A phenylalanine on a helix of the target, an ADP-ribosyltransferase from Enterobacteriaceae, offers an aromatic ring to a site that also includes small helical residues and several polar loops. Facing the site is a 93-residue helical minibinder.

Target sequence: MQPDNDFYTHLGNLSKGASRQEIYKEYKTSENDNFCFNMNGLLRAGHPLQTLQAKFDAMKSIFRAQNLEQIVLYRMTSSCEFTPGGAEVALGMPFRYPAFLSTSRNVDVLRSFNPSQGIPTVLIITCPAGMRMALMEGNNSHSGEAEVLLEAYAEYKITSAQKVSSDAEIKKYILPSNLCKTPVIYVLEMEMTGNAVTPSHAQIDQSEMFNFKPL

Starting binder sequence: SMVRDPEAEIRRVRRMSARQAIRLARRLIRNADPEDENVVLVLKEVARRLGRKMDEEPEAAEEILQVFREARDRYRERPLVVAQLYNSMFGRF

Backbone model:
Amino acid sequence: MQPDNDFYTHLGNLSKGASRQEIYKEYKTSENDNFCFNMNGLLRAGHPLQTLQAKFDAMKSIFRAQNLEQIVLYRMTSSCEFTPGGAEVALGMPFRYPAFLSTSRNVDVLRSFNPSQGIPTVLIITCPAGMRMALMEGNNSHSGEAEVLLEAYAEYKITSAQKVSSDAEIKKYILPSNLCKTPVIYVLEMEMTGNAVTPSHAQIDQSEMFNFKPL
Amino acid sequence: SMVRDPEAEIRRVRRMSARQAIRLARRLIRNADPEDENVVLVLKEVARRLGRKMDEEPEAAEEILQVFREARDRYRERPLVVAQLYNSMFGRF
């Protein structure tokens, strides 16, 4: 059976060309004051990228691949990322997430990213065929990360929002050692509804972070 | 510097209520020199505290976000500080 191999071979071939570019290597490097945390911090803040603008523009070159079939991607984050007072959100309302979004095809990896603050929030993202994405090789020894990077300003909508308090469901996503501290999580089902729209080189969208209120 | 001992102030921040942390953040943002590194160290801890408080006290969340907007404007010429404050709010993974 080759469909997963064919899919990852497609993404890998397109990403392999991108993976030889310096910007791809820089994004994956985990050094102090690293480029990816600083760039995504500015994007989430809606702040001009200034000296990081050229690197943001260069990131476009690593998003050449489009998925050939629907794929489901997972992300562990926190309620702090979808904070009140930003853009208002209703179920089914399209929004653009202003930063690059690290995801995984392997839901088990989410336990490695449990947040240190806020309510853990699981994103289950359905990506229809034709969405741009980049297959990122892990920069650590974990072979199961299966990281897929989604482009900044891609469009999404939330199709389901659940506050989950069942231990059986919570332990799917939360390390056993964190269960006693985790009486509840949020699970958001989302669809990717559009590819990124590139802002003008002179301006970056100043929109505030997506404001999330769980149902 | 408005902060002579940032480590002591950081320890105090870890015990603050949302209201106390908001008041401290506003005082520092409005009155300190944006180049004052001791203030930046304290503001990073305040950002972590406010991120946690936003979840624990959702009624304060709008006011907390206003504080981050004020910081973003005050530190507009220091984008790495802005990035660090916003990343600190999320608890960096």
């Amino acid at each position: 059976m080759q469909p997963d191999n064919d899919f990852y071979t497609h993404l890998g071939n397109l990403s392999k060309g991108a993976s030889r570019q310096e910007i791809y290597k820089e994004y994956k490097t985990s050094e102090n004051d690293n480029f990816c945390f600083n760039m995504n911090g500015l994007l989430r803040a809606g702040h001009p990228l200034q000296t990081l603008q050229a690197k943001f523009d260069a990131m476009k070159s690593i998003f050449r691949a489009q998925n050939l079939e629907q794929i489901v991607l997972y992300r562990m984050t926190s309620s702090c990322e979808f904070t009140p007072g930003g853009a208002e959100v209703a179920l089914g309302m399209p929004f653009r997430y202003p930063a690059f979004l690290s995801t995984s095809r392997n839901v088990d990896v989410l336990r490695s990213f449990n947040p240190s603050q806020g309510i853990p929030t699981v994103l289950i993202i359905t990506c229809p065929a034709g969405m741009r994405m980049a297959l990122m090789e892990g920069n650590n020894s974990h072979s199961g990360e299966a990281e897929v990077l989604l482009e900044a300003y891609a469009e999404y909508k939330i199709t389901s929002a659940q506050k989950v308090s069942s231990d059986a469901e919570i332990k799917k996503y939360i390390l056993p050692s964190n269960l006693c501290k985790t009486p509840v999580i949020y699970v958001l089902e989302m669809e990717m509804t559009g590819n990124a729209v590139t802002p003008s080189h002179a301006q970056i969208d100043q929109s505030e972070m997506f404001n999330f209120k769980p149902l | 510097s408005m902060v002579r001992d940032p480590e002591a102030e950081i320890r105090r921040v870890r015990r603050m209520s949302a209201r106390q942390a908001i008041r401290l953040a506003r005082r520092l943002i409005r009155n300190a020199d944006p180049e004052d590194e001791n203030v930046v160290l304290v503001l990073k801890e305040v950002a972590r505290r406010l991120g946690r408080k936003m979840d624990e006290e959702p009624e304060a969340a709008e006011e907390i976000l206003q504080v981050f907007r004020e910081a973003r404007d005050r530190y507009r010429e220091r984008p790495l500080v802005v990035a660090q404050l916003y990343n600190s709010m999320f608890g960096r993974f």

All structures and binding effects described here are computed predictions, and none is an experimental measurement. Each round makes substitutions in the parent sequence, meaning the best design so far.

## Round 1: Val82Trp

Binder Val82, on helix 5, rests against target Leu42 and His47. With tryptophan in its place, predicted binding is much weaker, and no reliable bound arrangement emerges. The indole probably needs more room than this spot allows, and the parent sequence keeps valine.

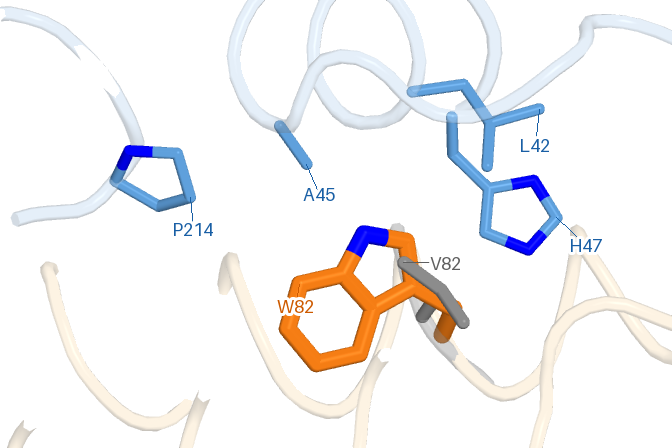
Val82Trp is shown near target Leu42, Ala45 and His47, with the old side chain gray, the new one orange and target residues blue. Here and below, any dashes link polar atoms that lie close in one sampled model; the text counts only contacts that most of the models share.

## Round 2: Val82Phe, Met89Glu

The same valine becomes phenylalanine, while Met89, which grazes target Cys80 and Gln117, becomes glutamate. The variant is far inferior by the score, cannot be placed with confidence, and is dropped. Crowding at position 82 would explain both aromatic results, although the new charge may contribute here.

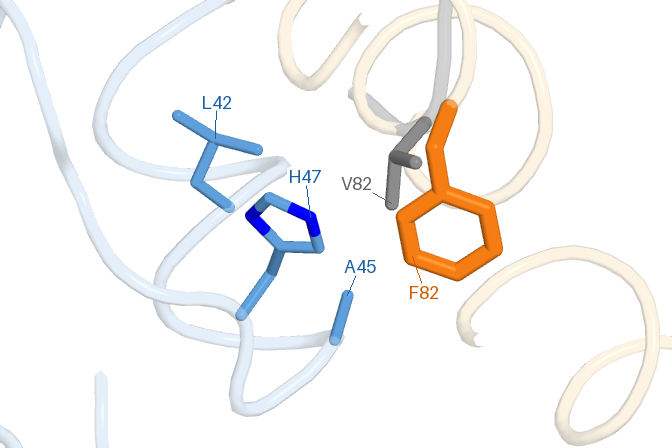
Val82Phe is overlaid on the parent's pose beside target Leu42, Ala45 and His47.

## Round 3: Asp55Leu, Ala61Ile, Arg92His

Binder Asp55, on helix 3, hydrogen-bonds to target Ser79 and lies against Gly118 and Ile119. Ala61 on helix 4 just reaches target Pro84, and Arg92 in the tail just reaches target Phe37. Predicted binding is weaker with the three substitutions, so none is kept.

Leu55 still meets Gly118 but cannot make the hydrogen bond. That loss may outweigh the packing of His92 on target Phe37 and Arg44 and the faint contact of Ile61 with target Thr83 and Pro84.

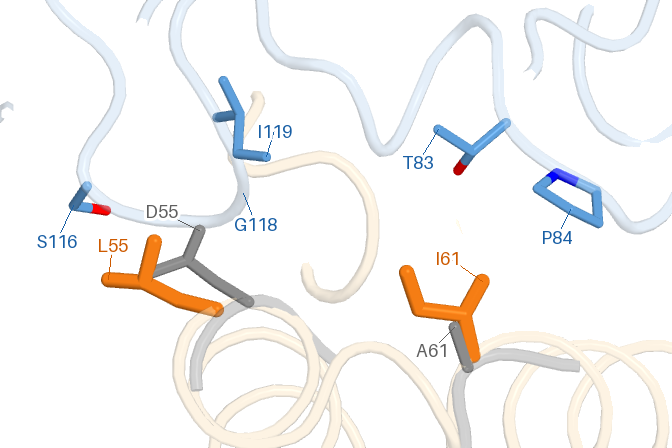
Asp55Leu and Ala61Ile appear near target Thr83, Pro84, Gly118 and Ile119, with the parent overlaid on the new pose.

## Round 4: Ala83Gln

Binder Ala83, on helix 5, nestles against target Asn38, Gly41 and Leu42. Glutamine makes predicted binding much weaker and leaves the pose uncertain, so alanine stays. A methyl group facing a glycine lets two helices approach closely, and a longer side chain likely holds them apart.

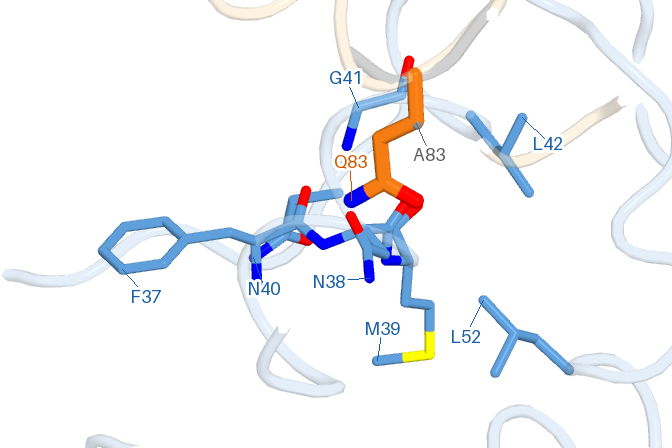
Ala83Gln is overlaid on the parent's pose among target Asn38, Gly41 and Leu42.

## Round 5: Tyr75Gln

Binder Tyr75, on helix 4, only brushes target His47. The glutamine variant is far inferior by the score, has no dependable pose, and is set aside. So slight a contact does not explain the result; perhaps the ring supports the binder's own fold.

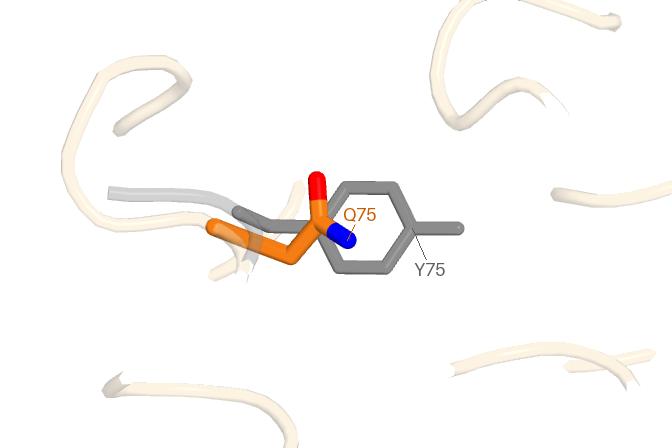
Tyr75Gln is shown with no target residue near enough to draw.

## Round 6: Asp55Glu, Ala61Ser, Ala83Arg

This round lengthens the aspartate bonded to target Ser79, adds a hydroxyl near target Pro84, and replaces the alanine facing target Asn38, Gly41 and Leu42. Predicted binding is much weaker, no convincing complex forms, and the parent sequence stands. Bulk at position 83 is a plausible cause given round 4, but the three effects are not separated.

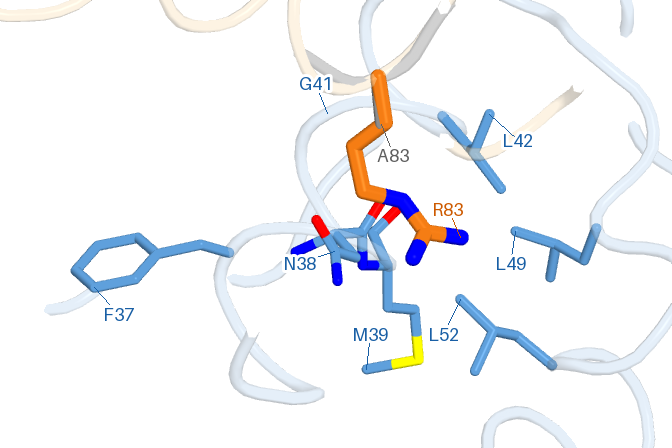
Ala83Arg is overlaid on the parent's pose near target Asn38, Gly41 and Leu42.

## Round 7: Phe93Arg

The binder's last residue, Phe93, makes glancing contact with target Phe37 and Ser116. Arginine gives stronger predicted binding, and this variant becomes the parent sequence.

Arg93 lies against Phe37, possibly benefiting from the attraction between a cation and an aromatic ring. Elsewhere, binder Asp55 gains a hydrogen bond to the target's Gly118 backbone, and binder Phe68 and Tyr86 gain packing on target Ala45 and Arg44, respectively. Some contacts disappear, including the bond from binder Asn87 to Arg44.

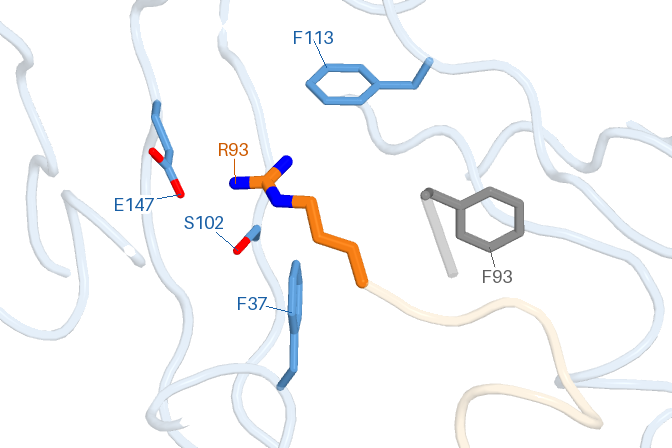
Phe93Arg appears near target Phe37, Phe113 and Glu147, with the earlier binder overlaid on the new pose.

## Round 8: Arg52Lys, Ala83Lys, Met89Arg

Binder Arg52, on helix 3, leans on target Gln117, which Met89 also skims, while Ala83 sits against the target helix at Gly41. By the score, the triple variant is far inferior, and it is discarded without a trustworthy pose. Lysine may overfill position 83 as glutamine seems to, though its companions could also matter.

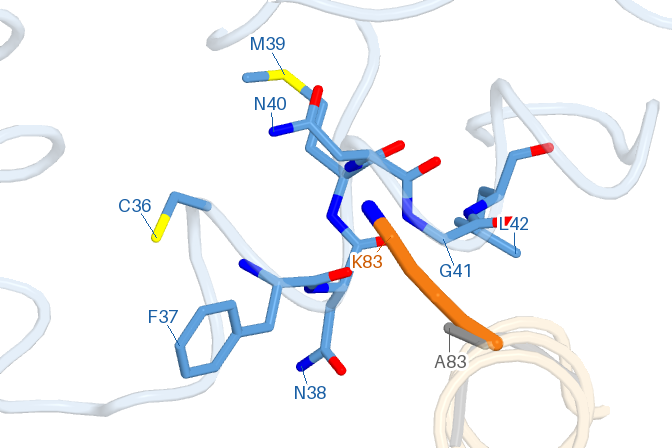
Ala83Lys is overlaid on the parent's pose beside target Phe37, Asn38, Gly41 and Leu42.

## Round 9: Arg52Leu, Phe68Leu, Ala83Gly

Arg52 and Ala83 change again, now with Phe68, which reaches from helix 4 to target Ala45 and Met209. Much weaker predicted binding and an unresolved pose leave the parent sequence in place. Crowding at position 83 cannot be the reason this time. Glycine removes a packing methyl and tends to loosen helices, and either leucine may give up useful contacts.

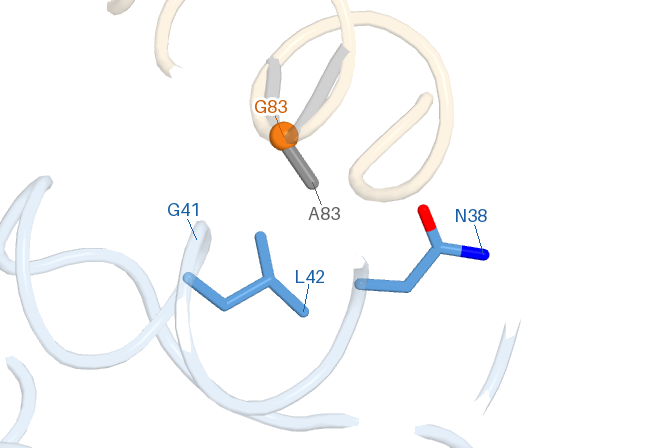
Ala83Gly is overlaid on the parent's pose opposite target Asn38, Gly41 and Leu42.

## Round 10: Arg76Leu, Tyr86Arg, Ser88His

The binder's backbone hydrogen-bonds to target His47 and Gln50 at loop residue Arg76, and to target Gln117 at Ser88. Tyr86, on helix 5, covers target Arg44, Ala45 and Met209. Replacing all three is far inferior by the score and yields no credible placement, so nothing carries forward. One possible cause is exchanging a broad ring for a positive charge beside Arg44.

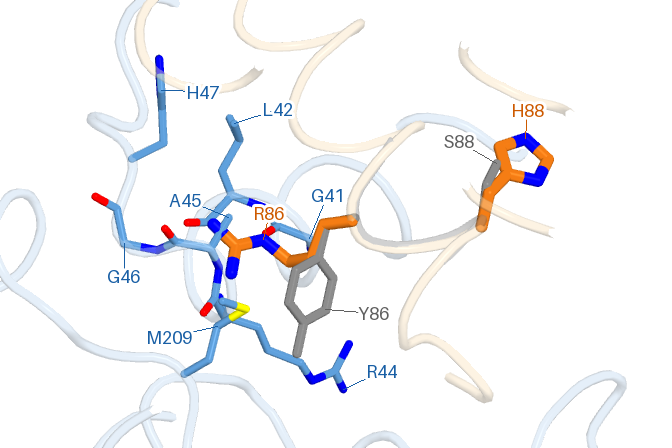
Tyr86Arg and Ser88His are overlaid on the parent's pose with target Arg44, Ala45 and Met209.

## Round 11: Glu45Arg, Asn87Asp

Binder Glu45, on helix 3, has no lasting target contact, whereas Asn87, on helix 5, hydrogen-bonds to the backbone of target Phe37. Predicted binding is weaker, and the pair is not adopted.

Arg45 finds no steady partner, and Asp87 only grazes Phe37. Asparagine can donate a hydrogen bond to a backbone carbonyl while charged aspartate cannot, which may account for the decline.

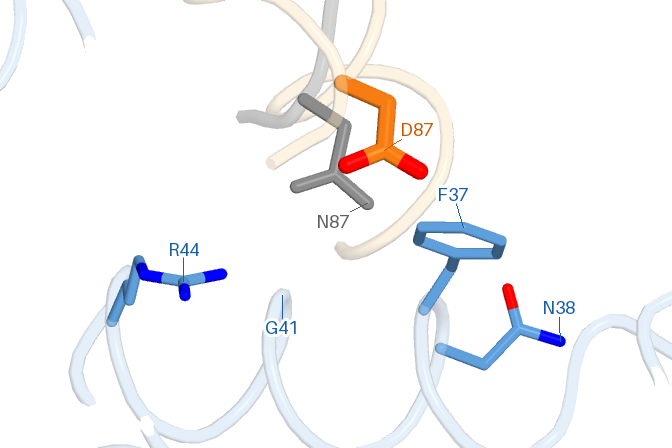
Asn87Asp is shown with target Phe37, Asn38, Gly41 and Arg44.

## Round 12: Asp5Asn, Met54Ile, Glu77Asp

Asp5 and Glu77 lie in binder loops and Met54 on helix 3, and none consistently touches the target. The variant is superior by the score, so all three substitutions enter the parent sequence.

Ile54 now brushes target Pro84 and Asp77 brushes target Gln50, while Asn5 remains without a partner. Binder Arg92 loses its packing and salt bridge with target Glu81. These contacts do not explain the gain.

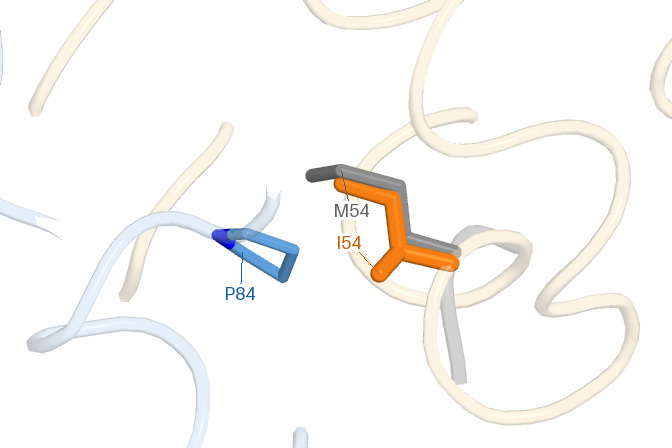
Met54Ile is shown beside target Pro84.

## Round 13: Pro79Ser

Binder Pro79, early in helix 5, sits against target Leu42 and Gln50. Serine gives weaker predicted binding, and proline is retained.

Ser79 keeps both contacts and adds a hydrogen bond to Gln50, and binder Asn87 gains packing on target Phe37. Proline's rigid, nonpolar ring may be worth more than a hydrogen bond that has to compete with water.

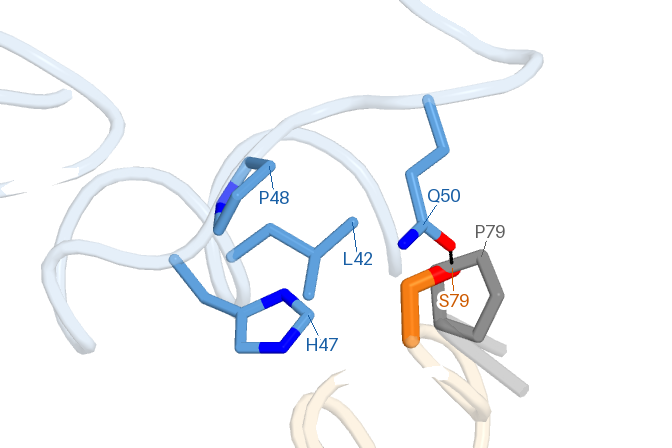
Pro79Ser is shown near target Leu42, His47, Pro48 and Gln50.

## Round 14: Glu45Arg, Asp55Asn

Binder Glu45 still lacks a steady partner, and Asp55 bonds to target Ser79 while resting on Gly118. Together the substitutions make predicted binding stronger, and both join the parent sequence.

Asn55 preserves both contacts, Arg45 makes no lasting one, and binder Ala83 loses its packing on target Gly41. The amide keeps the hydrogen bond that leucine gave up in round 3. A more positive helix 3 may help, but neither substitution is tested alone.

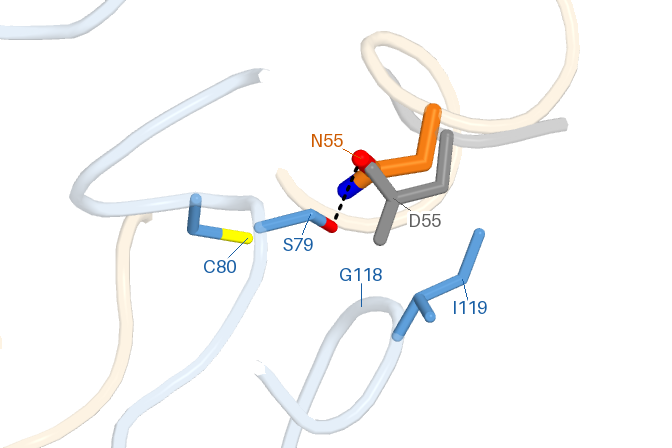
Asp55Asn is shown with target Ser79, Cys80, Gly118 and Ile119.

## Round 15: Ala61Val, Met89His, Arg92Ser

In the current parent sequence, Ala61 has no stable target contact, the Met89 backbone bonds to target Gln117, and Arg92 lies on target Phe37. This combination proves far inferior by the score and is dropped.

Val61 stays unengaged and His89 keeps the backbone bond, but Ser92 only skims Phe37 and nearby residues. Binder Phe68 and Tyr86 lose some packing as Ala83 and Phe90 gain some. Shortening residue 92 is a reasonable suspect.

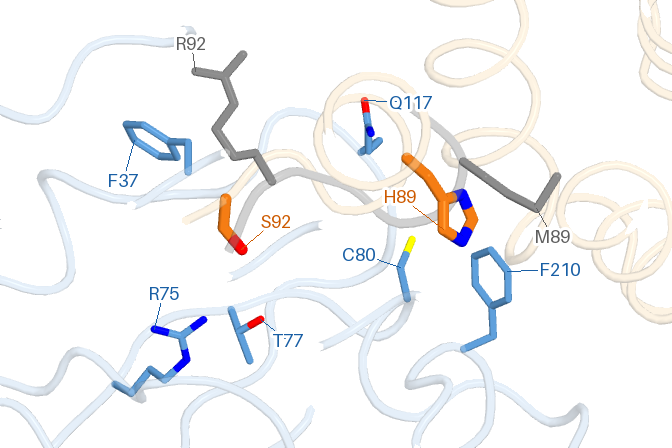
Arg92Ser and Met89His are shown with target Phe37, Arg75, Thr77, Cys80 and Gln117.

## Round 16: Arg48Val, Pro79Ser, Ala83Gln

Binder Arg48, on helix 3, lightly touches target Gln117, while Pro79 and Ala83 both meet target Leu42. Predicted binding is much weaker, with no settled pose, and the parent sequence is unchanged. Pro79Ser and Ala83Gln are each unfavorable alone, so this says little about Arg48Val.

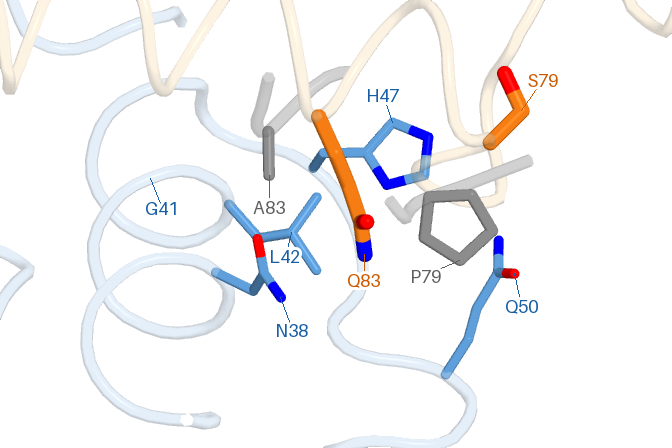
Ala83Gln and Pro79Ser are overlaid on the parent's pose near target Asn38, Leu42 and Gln50.

## Round 17: Arg92Ala

Binder Arg92, resting on target Phe37, is now changed by itself. Alanine is far inferior by the score and is not kept.

The binder shifts, and Ala92 meets target Thr77 instead. Despite a few new contacts, binder Phe68 leaves target Ala45 and Met209, and the Arg52 backbone loses its bond to target Gln117. A long side chain on Phe37 seems to help hold the whole pose.

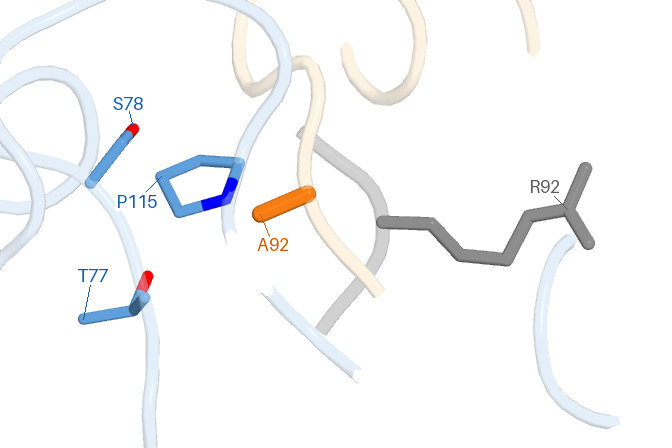
Arg92Ala appears near target Thr77, Ser78 and Pro115, with the parent overlaid on the new pose.

## The final design and what the target favors

The best design comes from round 14 and carries Asp5Asn, Glu45Arg, Met54Ile, Asp55Asn, Glu77Asp and Phe93Arg. Its predicted binding is much stronger than that of the starting binder, and its interface is modelled with confidence.

Final binder sequence: SMVRNPEAEIRRVRRMSARQAIRLARRLIRNADPEDENVVLVLKRVARRLGRKINEEPEAAEEILQVFREARDRYRDRPLVVAQLYNSMFGRR

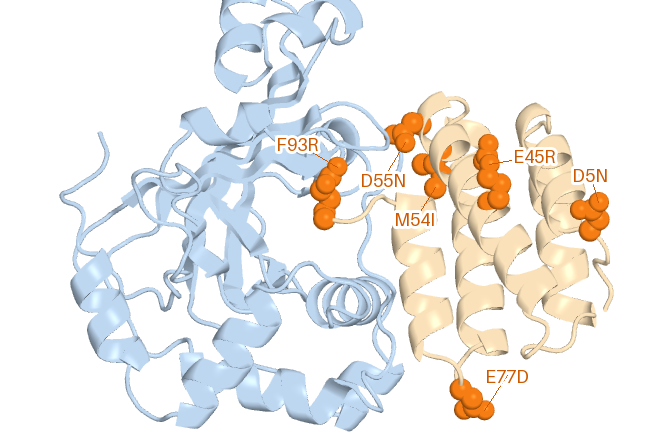
The final complex shows the target in pale blue, the binder in pale orange and the side chains that differ from the start as orange spheres.

The predictions favor a compact, nonpolar face on binder helix 5, with Pro79, Val82 and Ala83 around target Leu42. Beside it, the binder's aromatic Phe68, Tyr86 and Phe90 gather at target Met209, and Arg69 pairs with target Glu208. Polar side chains are favored where they have partners, as with Asn55 at target Ser79 and Asn87 at the backbone of target Phe37. In the tail, arginine is preferred at both positions: Arg92 lies on Phe37, and Arg93 ends up bonding to target Arg44 through its backbone.

On the evidence of single substitutions, the predictions disfavor tryptophan at binder position 82, glutamine at 75 or 83, serine at 79 and alanine at 92. The combined substitutions add more tentative warnings against any departure from Ala83, the loss of the rings at 68 and 86, and the removal of the hydrogen bonds at 55 and 87.